# Shaping a minibinder against bacterial cysteinyl-tRNA synthetase

Our target is a bacterial cysteinyl-tRNA synthetase, or possibly one domain of it: MKNKIIEGQLTFSFTEPNATKYDEWSFYRNQFNAVCGGTKAVDLLYLEQQNFWLIEIKDYRQHTRTKTIDLADEIALKVRDTLAGLVAAQVNANEQIERDFAKEALKKKRIRVVLHLEQPIHTSRLFPRAINPADVKLKLRQKVRAIDTHPLVVDQKNKMLWSVT

We start from this 84-residue minibinder: GDRDERRRRRRRRNNNRIADILKEMGEELDQLGARVAADDDLDDEAIPDELQELIERYQRKVIDVAREARREERRDDRRDRRRR

Predicted starting complex, target first:
Amino acid sequence: MKNKIIEGQLTFSFTEPNATKYDEWSFYRNQFNAVCGGTKAVDLLYLEQQNFWLIEIKDYRQHTRTKTIDLADEIALKVRDTLAGLVAAQVNANEQIERDFAKEALKKKRIRVVLHLEQPIHTSRLFPRAINPADVKLKLRQKVRAIDTHPLVVDQKNKMLWSVT
Amino acid sequence: GDRDERRRRRRRRNNNRIADILKEMGEELDQLGARVAADDDLDDEAIPDELQELIERYQRKVIDVAREARREERRDDRRDRRRR
């Protein structure tokens, strides 16, 4: 697994070399998504000593959100489907590295949910309404409370266990 | 042929079983989330234990599907050998 991951225009730099792009797993693309049809996935998974982090990335600096589903609902569904996917992957993934990662992830004491949200500084006709991170966080907390009672909505300015450039 | 049809049926059946298990897991996660949301004074330490137990239960269900799939494969292999 890796300690640096590029997602679009963002580079995530982790202190531990134990991060992966789950939506690029052979299991997800070739086994799980085909089996269950339309399953969702978070972008990044990261393991450190105490926590298993699920990280979804939304970067609206260049393109507005076009999906009609509520953002918090979308994230919650991706988190749920990812956990279900890891339960299957620990046994059924063809790649040993994916099986081993799934097993280790599901043993962590805490599961943490993060929305990494980048937005333009100013609203405009192209971006007529800024997403309020506090509103999204409140909704997300309600929807993922069984998994993480304190989900985070952050951007590059927030200090995390990783840096984003 | 007949062998290919059995393999396709077995694969489809196992895929359906896995899909059913994961749909059930999703429903239980939603139910757990509803219980947690309804309890304003819920102990944060109790939530990870309940989630852990849920995850372990579904891990065992998936393992059982894999175990049964191996038994079915051995039965088909014996059938194919007898017909040669």
């Amino acid at each position: 697994m890796k300690n640096k991951i590029i997602e679009g225009q963002l580079t995530f730099s982790f202190t531990e070399p134990n991060a992966t792009k789950y939506d690029e797993w052979s299991f997800y693309r070739n086994q799980f998504n085909a089996v269950c049809g339309g399953t969702k996935a978070v972008d990044l998974l990261y393991l450190e000593q105490q926590n298993f982090w699920l990280i979804e990335i939304k970067d609206y600096r260049q393109h507005t959100r076009t999906k009609t589903i509520d953002l918090a609902d979308e994230i919650a569904l991706k988190v749920r489907d990812t956990l279900a996917g890891l339960v299957a992957a620990q046994v059924n993934a063809n790649e040993q590295i994916e099986r081993d990662f799934a097993k280790e992830a599901l043993k962590k004491k805490r599961i943490r949910v993060v929305l990494h949200l980048e937005q333009p500084i100013h609203t405009s006709r192209l971006f007529p309404r800024a997403i309020n991170p506090a509103d999204v966080k409140l909704k997300l907390r309600q929807k993922v409370r069984a998994i993480d009672t304190h989900p985070l909505v952050v951007d590059q300015k927030n200090k995390m266990l990783w840096s984003v450039t | 042929g007949d062998r290919d049809e059995r393999r396709r049926r077995r694969r489809r059946r196992n895929n359906n079983r896995i899909a059913d298990i994961l749909k059930e897991m999703g429903e239980e996660l939603d139910q757990l989330g509803a219980r947690v949301a309804a309890d304003d004074d819920l102990d944060d330490e109790a939530i990870p234990d309940e989630l852990q137990e849920l995850i372990e239960r579904y891990q065992r269900k998936v393992i059982d599907v894999a175990r049964e799939a191996r038994r079915e494969e051995r039965r088909d292999d014996r059938r194919d050998r007898r017909r040669r």

The site offers a hydrophobic surface that includes the target's F32, L83, A84, V87, V91, L106, A146 and I147, along with the positively charged R80, R110 and R145. The binder meets it with two helices joined by a loop. All structures and effects on binding come from modeling and have not been tested experimentally. We compare each variant with the parent, meaning the best design so far.

## 1. A19G

We begin in the first helix with A19G, where the alanine only grazes the target's C36. Binding to the target after this substitution is predicted to be about unchanged. Glycine stays in faint contact with the target's V35 and C36, so the methyl group probably contributes little. We keep the parent.

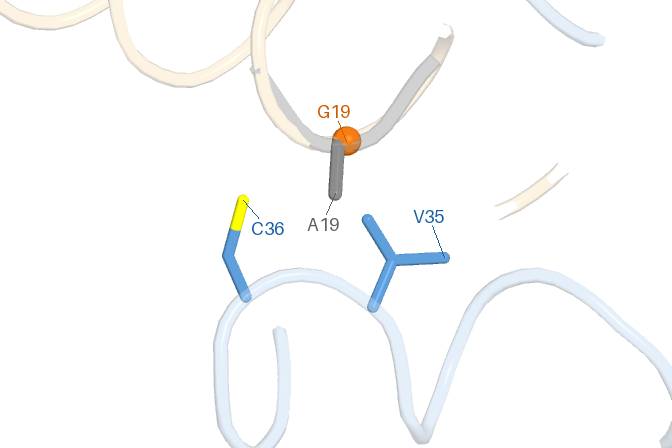
A19G with the old side chain in gray, the new one in orange, and target residues V35 and C36 in blue. Dashes in these pictures mark polar contacts in a single prediction; the text follows the consensus of the predictions, so the two can differ.

## 2. L29Y

L29Y replaces a first-helix leucine that rests against the target's R80. Predicted affinity turns out far lower, and leucine stays. The model cannot place this binder reliably, leaving us no new contacts to interpret. One possibility is that the larger, rigid ring does not fit where leucine does.

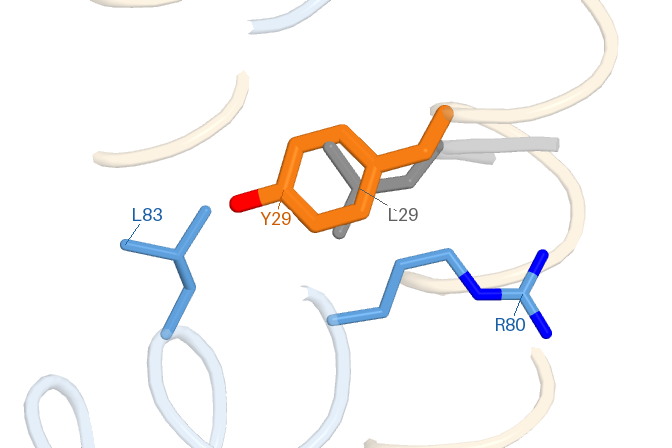
L29Y with target residues R80 and L83.

## 3. Q52H

In the second helix, Q52H changes a glutamine that brushes the target's L106 and K108. Carrying it, the binder is expected to attach more firmly, and this variant becomes the parent.

Histidine makes a hydrogen bond to the backbone of the target's K108 and lies against K109. Elsewhere, binder L22 reaches target V87, and binder Q59 reaches target L106. A ring that offers both a flat face and hydrogen-bonding nitrogens may suit this target loop better than a flexible amide.

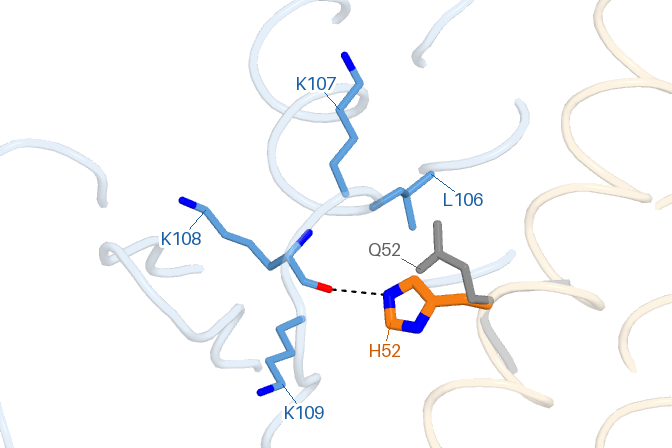
Q52H with target residues L106, K107, K108 and K109.

## 4. A19G

Now A19G returns on the new parent, whose alanine skims the target's V35 and C36. Per the model, binding moves neither clearly up nor down. Glycine keeps those faint contacts, while some packing elsewhere drops away, including binder I47 against target A146. Again the methyl group seems to matter little, and we keep the parent.

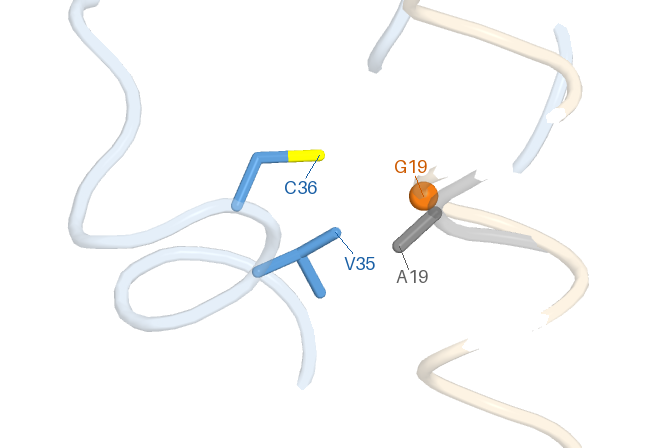
A19G beside target residues V35 and C36.

## 5. E27Q

E27Q removes a negative charge from a first-helix position with no lasting target contact. Modeled binding afterward is essentially unchanged. Glutamine finds no steady partner either, which likely explains the indifference. Glutamate stays.

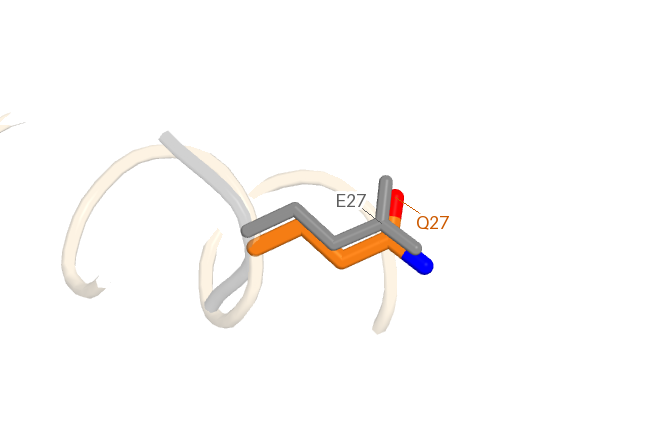
E27Q, with no target residue near enough to draw.

## 6. E45S

E45S replaces a second-helix glutamate that forms a salt bridge with the target's R110. Computed affinity turns out about the same, so the parent stands.

Serine makes no stable contact, but binder D44 gains a salt bridge to target R145, and binder D30 settles against target R80. These gains may offset the loss, or the original bridge may be worth little.

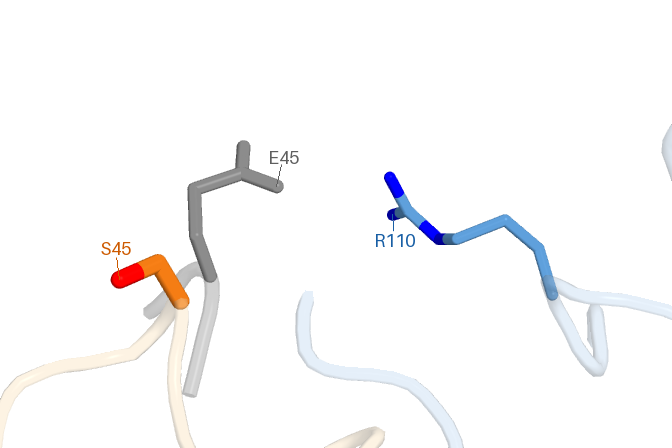
E45S with target residue R110.

## 7. L22A and M25F

Here L22A and M25F come together in the first helix. The leucine touches the target's F32, A84 and V87, and the methionine touches its L83, A84 and V87. With both substitutions, the binder is predicted to hold more firmly, and we carry both forward.

Phenylalanine keeps methionine's partners, while alanine keeps the target's F32 and A84. Binder I18 now meets target A88 and N92, and the backbone of binder G26 forms a hydrogen bond with target R80, although binder Q59 leaves target V87. A rigid hydrophobic ring with a smaller neighbor one turn away may seat the helix better, but we cannot credit either substitution alone.

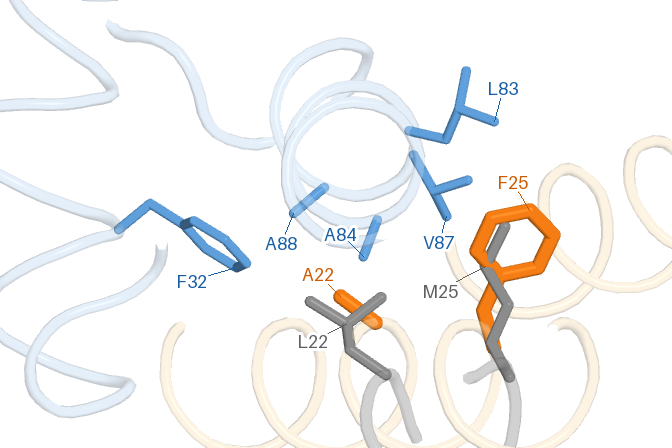
L22A and M25F with target residues F32, L83, A84, V87 and A88.

## 8. L42A and I55Y

L42A changes a loop leucine whose backbone bonds to the target's R145, and I55Y changes a second-helix isoleucine lying against the target's L106. Relative to the parent, modeled binding moves sharply downward, and we keep neither.

Tyrosine reaches the target's V87 and I111 as well as L106. However, the loop's hydrogen bond at position 42 disappears, and binder V36 loses its backbone bond to target R145 and its contact with target A146. Alanine has the same backbone atoms as leucine, so this suggests a shift in position. The bulky tyrosine, the trimmed loop residue or both could be responsible.

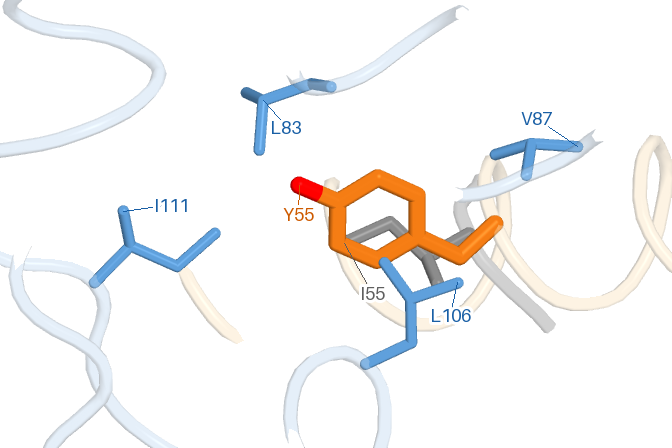
I55Y with target residues L83, V87, L106 and I111.

## 9. D30K and D44N

D30K and D44N each remove an aspartate. In the first helix, D30 pairs with the target's R80. In the second, D44 forms salt bridges with the target's R141 and R145 and touches T149. Binding after these substitutions is predicted to be roughly unchanged, and the parent stays.

Lysine still lies along target R80 despite their like charges, while asparagine hydrogen-bonds to target R145 and keeps T149. Binder K23 gains contact with target C36, and binder G26 and H52 lose their hydrogen bonds to the target. The salt bridges appear dispensable here, perhaps because water competes for these charges.

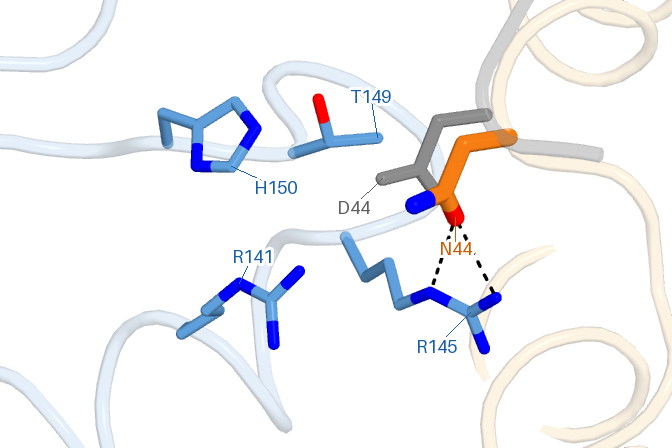
D44N with target residues R141, R145, T149 and H150.

## 10. P48N and Q59S

P48N and Q59S both fall in the second helix. The proline scarcely reaches the target's R110, while the glutamine hydrogen-bonds to the target's Q90 and rests against Q90 and L106. Predicted affinity turns out higher, giving us a new parent.

Asparagine bonds to the backbone of target K109 and lies against R110. Serine preserves the bond to target Q90 with a shorter side chain. Binder L29 gains target I147, and the backbone of binder D39 engages target R145, while binder D44 gives up its salt bridges and binder H52 its bond to target K108.

Replacing proline may relax the helix while adding a polar contact, and serine may ease crowding. We cannot separate their contributions.

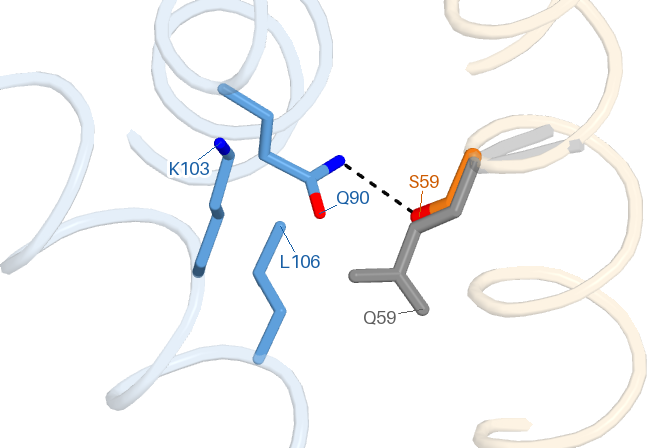
Q59S with target residues Q90, K103 and L106.

## 11. I63E and A66S

Farther along the second helix, we have I63E and A66S. The isoleucine grazes the target's V91, and the alanine sits against it. Carrying the pair, the binder is expected to attach about as firmly as before, so we keep the parent. Both new residues meet that valine much as the old ones do, suggesting that this edge of the interface tolerates polar groups.

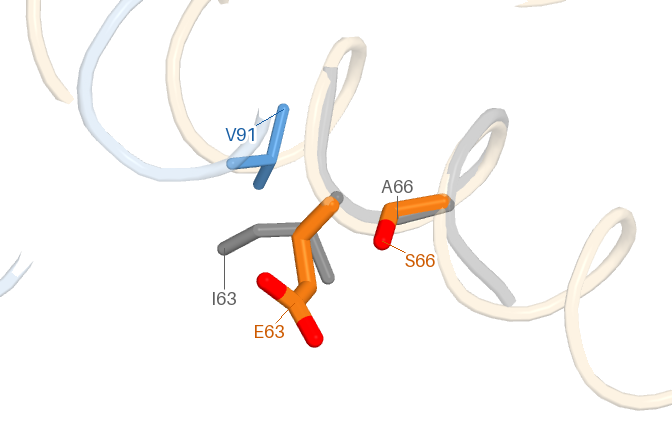
I63E and A66S with target residue V91.

## 12. F25W

F25W enlarges the first-helix ring that covers the target's L83, A84 and V87. Per the model, binding falls steeply, and phenylalanine stays.

Tryptophan adds a hydrogen bond to the backbone of target R80 but loses target V87. Binder L29 also leaves target L83, and binder I18 leaves target V91. Since methionine and phenylalanine both fit, the indole is probably too large, disturbing more hydrophobic packing than its hydrogen bond repays.

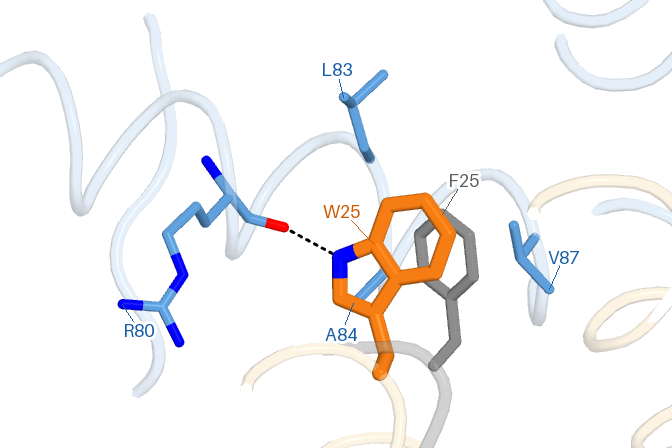
F25W with target residues R80, L83, A84 and V87.

## 13. D44E

D44E lengthens the second-helix aspartate, which now touches the target's T149 and hydrogen-bonds to T149 and H150. Computed binding afterward is about unchanged. Glutamate makes the same contacts, so there seems to be room for the extra methylene but no reward for it. The parent stands.

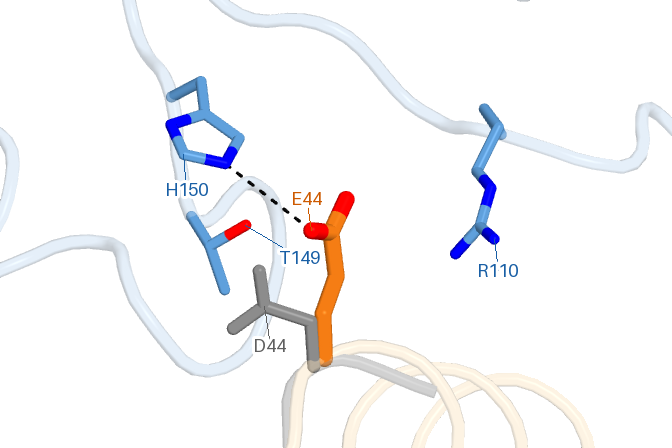
D44E with target residues R110, T149 and H150.

## 14. I63E

Now I63E comes alone, replacing the isoleucine that brushes the target's V91. Modeled affinity turns out much the same. Glutamate rests more fully against that valine, presumably through its carbon stem, while binder K23 loses target C36. This again suggests a tolerant position, and we keep the parent.

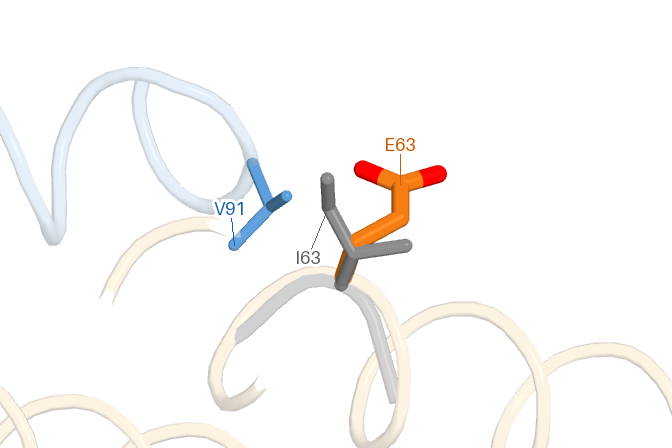
I63E beside target residue V91.

## 15. A46Q

A46Q changes an alanine early in the second helix that has no consistent target partner. With glutamine there, the binder is predicted to hold with about equal firmness. The longer side chain finds no partner either, and the backbone bond from binder D39 to target R145 is lost without evident cost. Alanine stays.

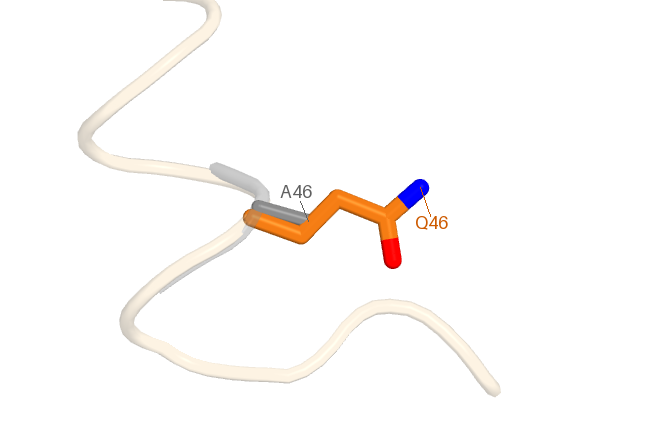
A46Q, with no target residue close enough to show.

## 16. N15Q and Y58F

N15Q changes a first-helix asparagine that skims the target's N92, and Y58F changes a second-helix tyrosine that skims its V87. Relative to the parent, modeled binding moves appreciably in neither direction, and neither substitution is kept.

Glutamine lies against target N92 and bonds to it through its own backbone, while phenylalanine remains in only faint contact. The contacts do not explain why the added bond brings no gain.

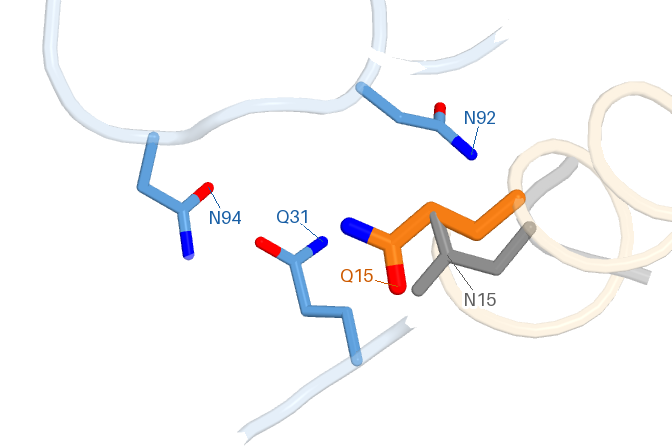
N15Q with target residues Q31, N92 and N94.

## What this target wants

The best design is variant 10, which carries L22A, M25F, P48N, Q52H and Q59S. Its interface is modeled with confidence, and it is predicted to bind far better than the starting design.

Here is its sequence: GDRDERRRRRRRRNNNRIADIAKEFGEELDQLGARVAADDDLDDEAINDELHELIERYSRKVIDVAREARREERRDDRRDRRRR

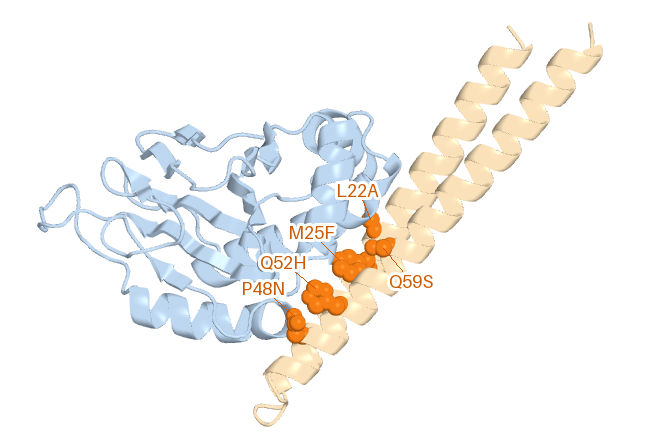
The whole final complex, with the target in pale blue, the binder in pale orange, and side chains that differ from the start as orange spheres.

The predictions favor a closely fitted hydrophobic center. On the binder's first helix, that means phenylalanine at 25 over the target's L83, A84 and V87, paired with a small alanine at 22 and flanked by aliphatic I18 and L29. Binder L32, V36, I47, L51, I55 and V62 extend this nonpolar face.

Around it, the predictions favor compact polar side chains: binder N48 and H52 both bond to the backbone of target K109 in the final model, and binder S59 bonds to target Q90. They also favor a binder loop whose backbone stays close around target R145. Individual salt bridges seem negotiable, and the substitutions tried at binder positions 15, 19, 27, 46, 58, 63 and 66 change little.

They disfavor tryptophan at 25, tyrosine at 29, and tyrosine at 55 combined with alanine at 42. The likely lesson is to avoid oversized rings in the hydrophobic center, even when they offer a new contact.